Interviewer: The target is nucleoside triphosphate pyrophosphatase from Alphaproteobacteria.

Target sequence: MSRHPRLRPSPEVRESTRDPQRQRFSRCPFAICPLAPGQLVLGADQVLEYEGWLFDKPVDRASARAQLLALAGRRHRLISAAVAMQDGEHAWQHTDTARPTMLALSPAFVEFYLDAVDQAAFARVGSYQLEGLGIQLFRAIDGDFFTIMGLPLLPLLDFLRERGILAA

Starting minibinder sequence: MRYIIRIGMDGKSVYVSQEDDDGNYSYLKLTKEGDKVVEEEEDSSEDFSALVYILARLLAESLPSR

Folding the sequences together gives this model.
Amino acid sequence: MSRHPRLRPSPEVRESTRDPQRQRFSRCPFAICPLAPGQLVLGADQVLEYEGWLFDKPVDRASARAQLLALAGRRHRLISAAVAMQDGEHAWQHTDTARPTMLALSPAFVEFYLDAVDQAAFARVGSYQLEGLGIQLFRAIDGDFFTIMGLPLLPLLDFLRERGILAA
Amino acid sequence: MRYIIRIGMDGKSVYVSQEDDDGNYSYLKLTKEGDKVVEEEEDSSEDFSALVYILARLLAESLPSR
């Protein structure tokens, strides 16, 4: 088995979590939304986990390269969670997990990919966007597409229908 | 990566905002005029995630037609 680089970056690497913290979902530094009765506040969080390590968004190209090389040829987990608060009360939550498997990626291909996506590599955990050019990195995907994009949308829509907010 | 989505509805309008850990912020008001969803923007919608934008449009299609 080949060794992989250590991926213990700065203090933002942490143990896997099941749920986002509810208190984070109630704060908004820009309160532009009009206050309306029955307003929903959704908090969403996505983490990438591989072998017990949590990966954050890369801060630069070198970090993005390191993430891709560490995940190359491997199956990792994307854990996406959402919590809904309505009128200050917890109304719903859902956590979903997807398990993508990356292709074996040569270092040369990783450079080609990073050149093509440029700054977009820094927007997501794992340095990829499946809905964009990142689809070319994968051999297989086990899980819901919207969960991989960062929001468990289908369960959220079910909740909205059950509340009569979304038409059935 | 964490973000907050606020959704408000008042019978004729859907209000949606999105805010992330980096302080990026987007806001959109949607109304329904006849059978047509109309976008009223107060911030650039370029910064909305595709999923949040789709959600906003779905909610607006559910508004009463008149």

Designer: The structures and binding changes here come from a computer model's assessment of predicted interfaces, not from measurement.

Interviewer: The first candidate combines I7V, A50K and L59A. The binder's Ile7, in its first strand, pairs backbones with target Leu40 and rests against it. In the helix, Ala50 grazes target Met149, and Leu59 grazes Leu160, Ile165 and Leu166. What happens?

Designer: A large predicted loss, with no reliable binding arrangement. Trimming two hydrophobic side chains and putting a charge near methionine could all contribute, but their effects can't be separated.

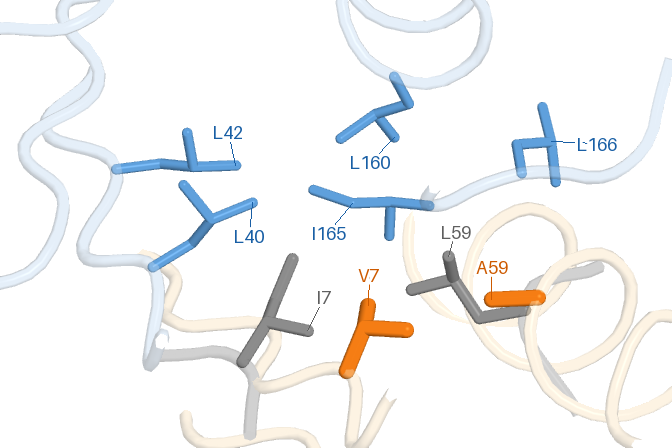
I7V and L59A near target Leu40, Leu42, Leu160, Ile165 and Leu166, with old side chains gray, new ones orange and target residues blue. The close-ups each come from a single predicted structure, whose polar contacts are dashed; some don't hold up in repeat predictions, and the text doesn't count them.

Interviewer: What about I5S? The binder's Ile5 meets target Leu42 through both backbone and side chain.

Designer: That is predicted to weaken binding. Serine keeps the backbone pairing but loses the side-chain contact, and binder Met1 loses its hydrogen bond to target Asp45. A small polar residue probably covers the leucine poorly.

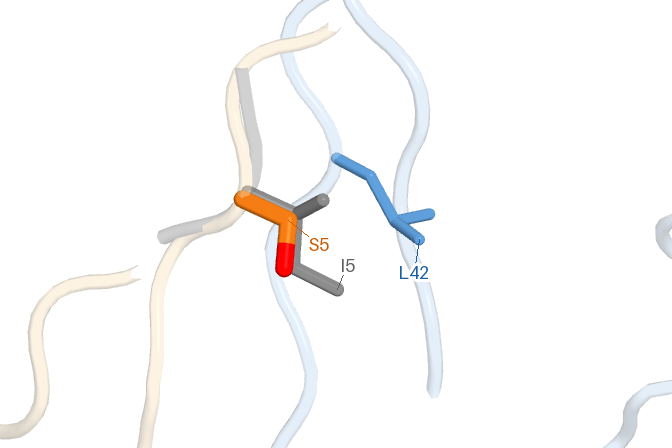
I5S beside target Leu42.

Interviewer: Still on the first strand, binder Arg2 lies against target Asp45. How does R2K fare?

Designer: It is predicted to be harmless. Lysine keeps that contact, and either long, positive side chain seems to suit the acidic neighbor.

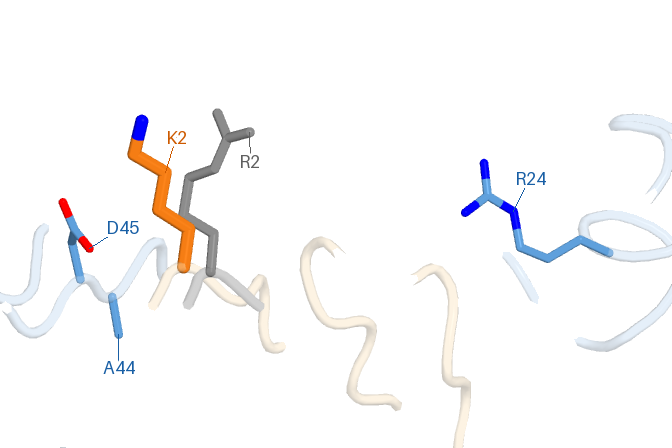
R2K with target Arg24, Ala44 and Asp45.

Interviewer: And E19L? Glu19, in the binder's second strand, has no lasting contact with the target.

Designer: Expected affinity hardly moves. Leucine brushes target Phe30, probably too lightly to matter, and a new salt bridge from binder Asp20 to target Arg3 brings no net benefit.

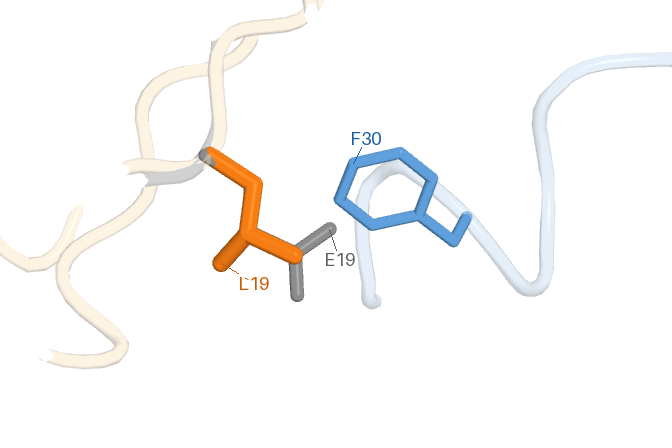
E19L near target Phe30.

Interviewer: The binder's Met1 hydrogen-bonds through its backbone to target Asp45 and Gln46, and leans on Lys57. What does M1A do?

Designer: The modelled interaction stays about as strong. Alanine gives up Lys57 but keeps the hydrogen bonds, suggesting that the backbone matters more here than the side chain.

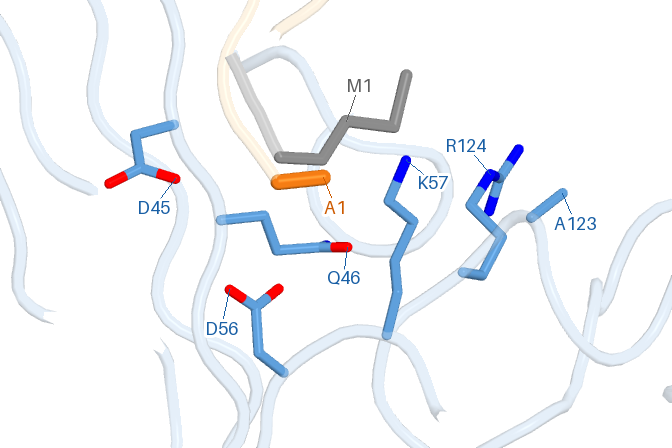
M1A among target Asp45, Gln46, Lys57 and Arg124.

Interviewer: Back at the binder's unengaged Glu19, what about E19N?

Designer: No real change is predicted. Asparagine only skims target Pro29. With charged, hydrophobic and neutral polar residues faring alike, this position looks permissive.

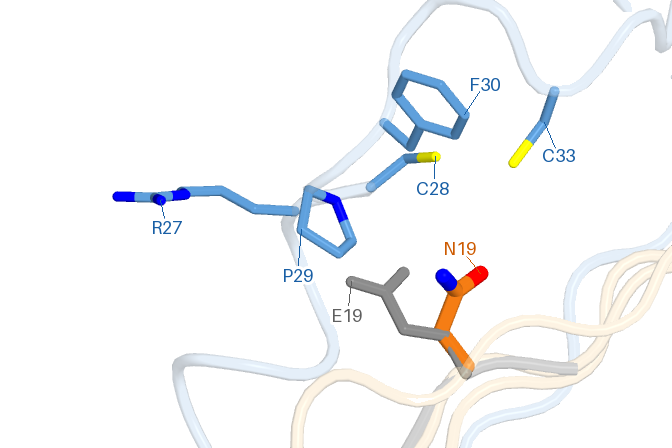
E19N near target Cys28, Pro29 and Phe30.

Interviewer: Next come R6V, Y25V and E42V together. Binder Arg6 rests on target Val41, Tyr25 in the third strand grazes target Cys28, and Glu42 in the fourth has no regular partner.

Designer: The set is predicted to be neutral. Val6 still meets target Val41, while the other new valines make no consistent contact. That hydrophobic pairing may be enough without arginine's charge.

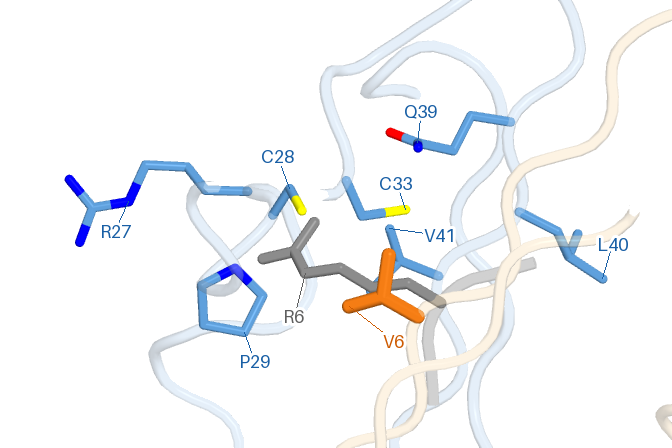
R6V with target Cys33, Gln39, Leu40 and Val41.

Interviewer: What if that same arginine against target Val41 is changed by R6S alone?

Designer: That is expected to reduce affinity. Serine meets target Gln39 instead, and binder Met1 loses its hold on Asp45, Gln46 and Lys57. Arginine and valine both offer Val41 some hydrocarbon surface, and serine probably offers too little to keep the strand seated.

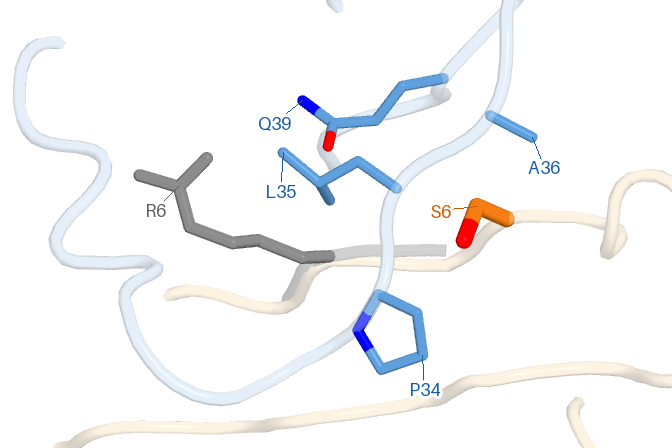
R6S near target Pro34, Ala36 and Gln39.

Interviewer: Tyr27, in the binder's third strand, sits against target Cys33. How about Y27F?

Designer: Predicted binding is much the same. The ring still meets Cys33, so the hydroxyl appears dispensable in this design.

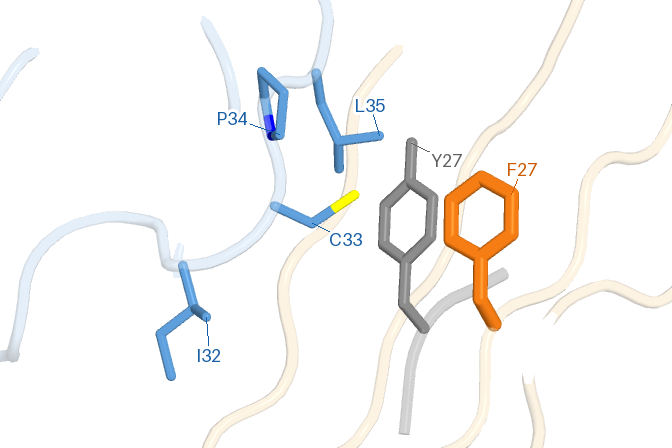
Y27F beside target Ile32, Cys33 and Pro34.

Interviewer: Now take I5W, I7V and S62L. The binder's isoleucines lie on target Leu42 and Leu40, and its helical Ser62 hydrogen-bonds to the backbone of target Ala167.

Designer: The modelled interaction gets weaker. Tryptophan reaches target Leu42, Ala44 and Leu151, but Val7 retains only backbone pairing, and Leu62 trades the hydrogen bond for glancing contact with Ile165 and Leu166. Those losses may outweigh the added bulk, though no substitution can be singled out.

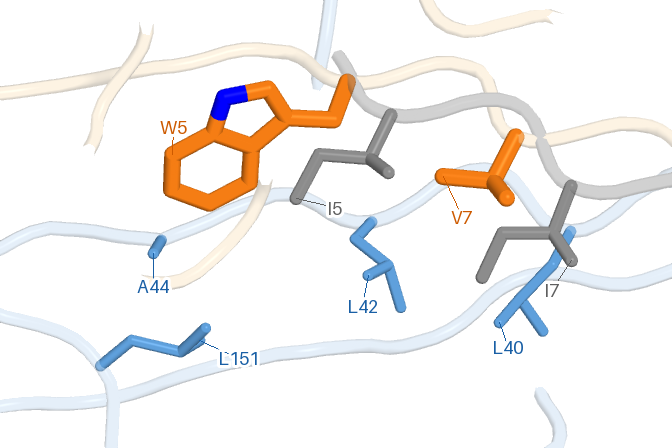
I5W and I7V with target Leu40, Leu42, Ala44 and Leu151.

Interviewer: In the binder's helix, Leu51 nestles against target Phe146, Met149 and Leu151. What comes of L51V?

Designer: A predicted gain, making this the running best. Valine keeps those partners and adds target Leu153, which binder Leu55 now reaches too. The shorter side chain may let the helix settle more snugly into this hydrophobic patch.

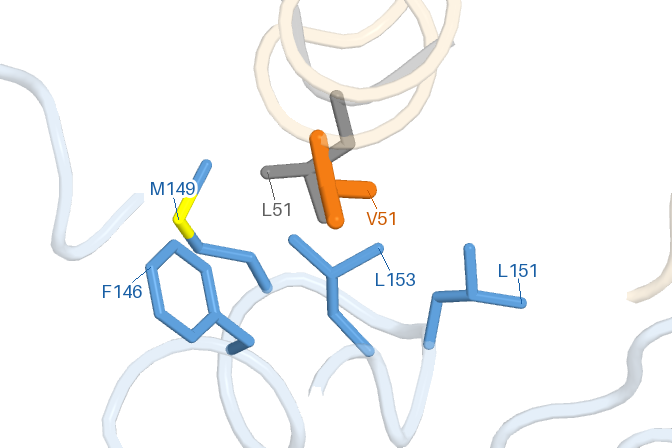
L51V among target Phe146, Met149, Leu151 and Leu153.

Interviewer: On that background, what about Y3M? Binder Tyr3 pairs backbones with target Ala44, lies against it, and hydrogen-bonds to the backbone of Gly150.

Designer: It is expected to enhance affinity, and joins L51V in the running best. Methionine keeps the Ala44 contacts without the Gly150 bond. The binder repositions, losing some contacts along its first strand, while its Met1 settles against target Gln46 and its Asp21 forms a salt bridge with target Lys57. A flexible side chain may fit better than the rigid ring.

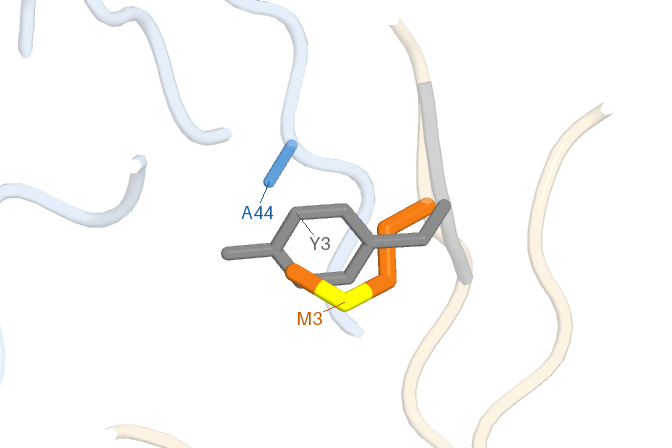
Y3M beside target Ala44.

Interviewer: Val38, in the binder's fourth strand, doesn't engage the target. Does V38E matter?

Designer: It is predicted to be harmless. Glutamate finds no partner either, which likely explains the tolerance.

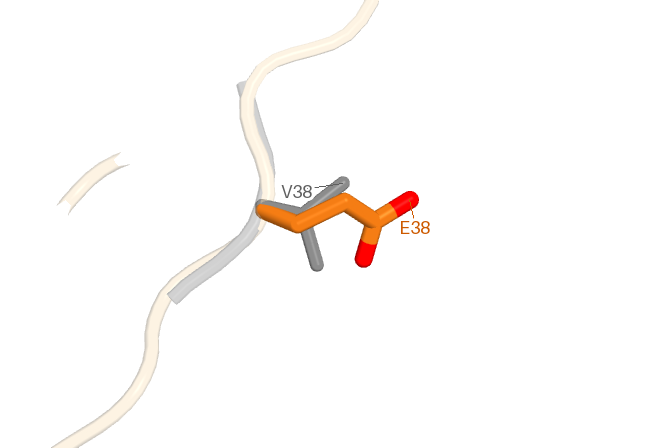
V38E, with no target residue close enough to show.

Interviewer: And E42S, where the binder's glutamate now just brushes the target's Arg6?

Designer: Modelled affinity is about level. Serine lets that contact go, so it was probably contributing little.

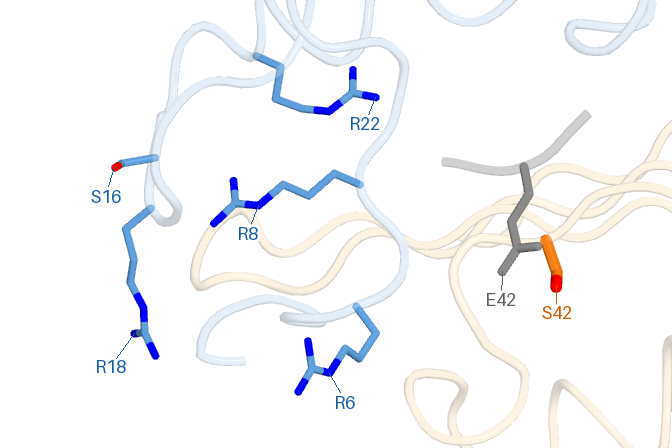
E42S with target Arg6, Arg8, Arg18 and Arg22.

Interviewer: Consider R6M, E46Q and L55G. Binder Arg6 rests on target Val41, the loop residue Glu46 grazes target His4 and Arg6, and helical Leu55 presses against target Leu153 and Leu156.

Designer: This is predicted to weaken binding severely, leaving no trustworthy placement for the binder. Glycine is a plausible culprit, since it removes a hydrophobic side chain and tends to destabilize helices, but the other substitutions may share the blame.

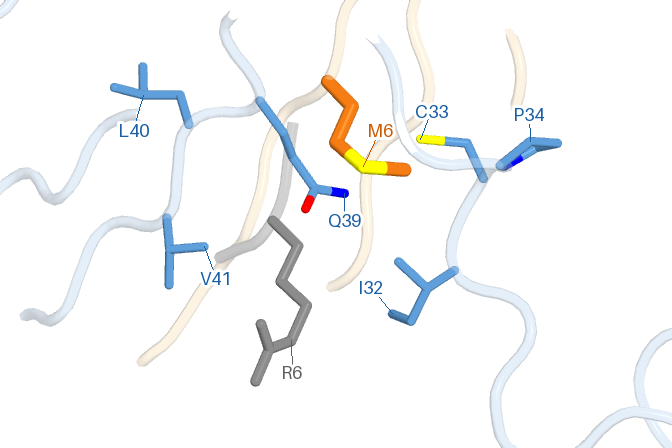
R6M near target Cys33, Gln39, Leu40 and Val41.

Interviewer: What about M1Y, E39G and F48Y? Binder Met1 now touches target Gln46, Lys57 and Arg124, while its Glu39 and Phe48 have no steady partners.

Designer: Neither a gain nor a loss is predicted. Tyr1 keeps the backbone pairing with Gln46 and the contact with Arg124, and the other two positions stay unengaged. As with alanine, the preserved pairing may be what counts.

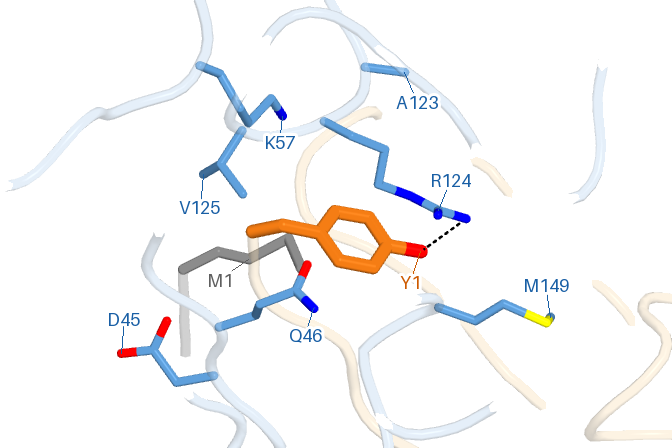
M1Y among target Asp45, Gln46, Lys57 and Arg124.

Interviewer: Then I7F, Y25I and R57Q. Binder Ile7 pairs with and rests on target Leu40, Tyr25 skims target Pro29, and Arg57 in the helix has no lasting contact.

Designer: Expected affinity is roughly unchanged. Ile25 and Gln57 stay clear of the target, but the first strand slides. Binder Phe7 now pairs with target Ala36, Met3 with Leu42, and Met1 with Ala44. The new pairings may compensate for the old ones.

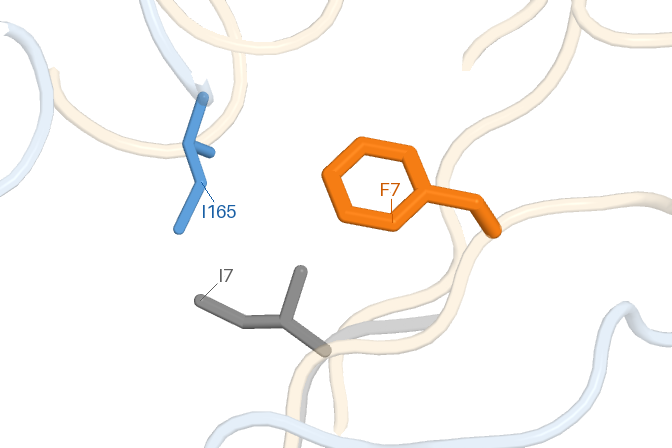
I7F with target Ile165.

Interviewer: How about D21E, V38E and F48M? The binder's loop residue Asp21 has its salt bridge to target Lys57, while Val38 and Phe48 make no regular contact.

Designer: The modelled interaction gets stronger, and all three enter the running best. Glu21 keeps the salt bridge, and Glu38 and Met48 stay off the target. Glutamate's longer reach might help, but the contacts don't explain the gain. V38E alone was predicted to be neutral, and the other two aren't tested separately.

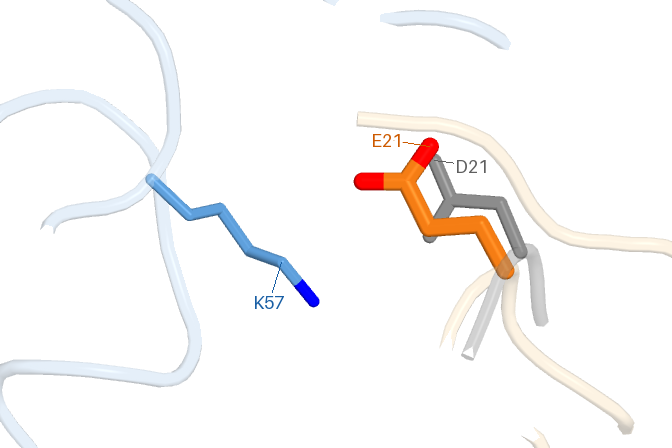
D21E beside target Lys57.

Interviewer: And E41D, at a position in the binder's fourth strand with no consistent target contact?

Designer: Predicted binding holds about steady. Aspartate is likewise unengaged. Binder Tyr27 loses a hydrogen bond to the backbone of target Arg27, and binder Glu42 leaves target Pro29, at no apparent cost. The substitution isn't kept.

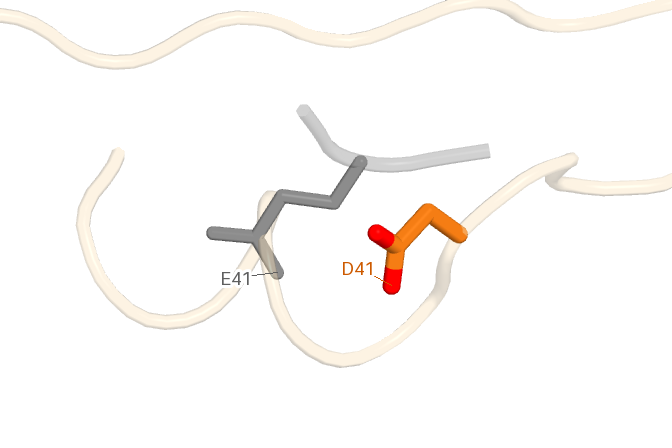
E41D, with no target residue near enough to draw.

Interviewer: Which design comes out best overall?

Designer: The one carrying Y3M, D21E, V38E, F48M and L51V. It shows a large predicted gain over the start, with a confidently modelled interface.

Final sequence: MRMIIRIGMDGKSVYVSQEDEDGNYSYLKLTKEGDKVEEEEEDSSEDMSAVVYILARLLAESLPSR

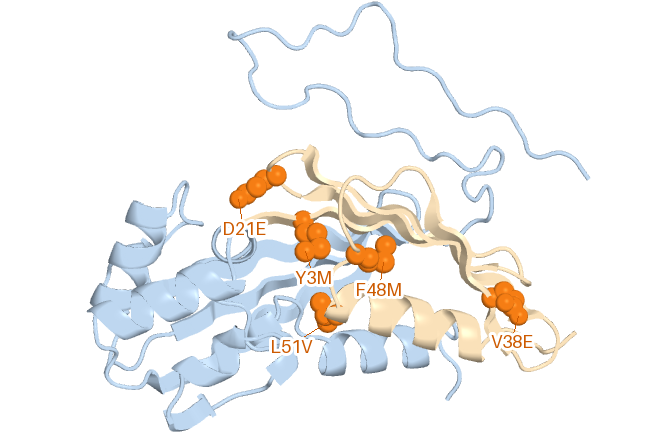
The final complex, with the target pale blue, the binder pale orange and side chains that differ from the start as orange spheres.

Interviewer: So what does this target want from a binder?

Designer: The predictions favor a strand whose positions 1, 3, 5 and 7 pair backbones with target Gln46, Ala44, Leu42 and Leu40. Position 1 accepts varied side chains, while position 3 prefers methionine to tyrosine. Positions 5 and 6 want enough hydrocarbon to cover target Leu42 and Val41, and isoleucine at 7 covers Leu40.

They also favor a hydrophobic helix face, with compact valine at 51 against target Phe146, Met149, Leu151 and Leu153, and leucines at 55, 58 and 59 against Leu153, Leu156, Leu157 and Leu166. Acidic residues at binder positions 21 and 22 complement target Lys57, and an aromatic ring at 27 meets the target loop around Cys28.

Avoid serine at 5 or 6, and be wary of shrinking the helix leucines at 55 and 59, though that warning rests on combined substitutions. Changes at peripheral positions such as 19, 38, 41 and 42 are expected to do little on their own.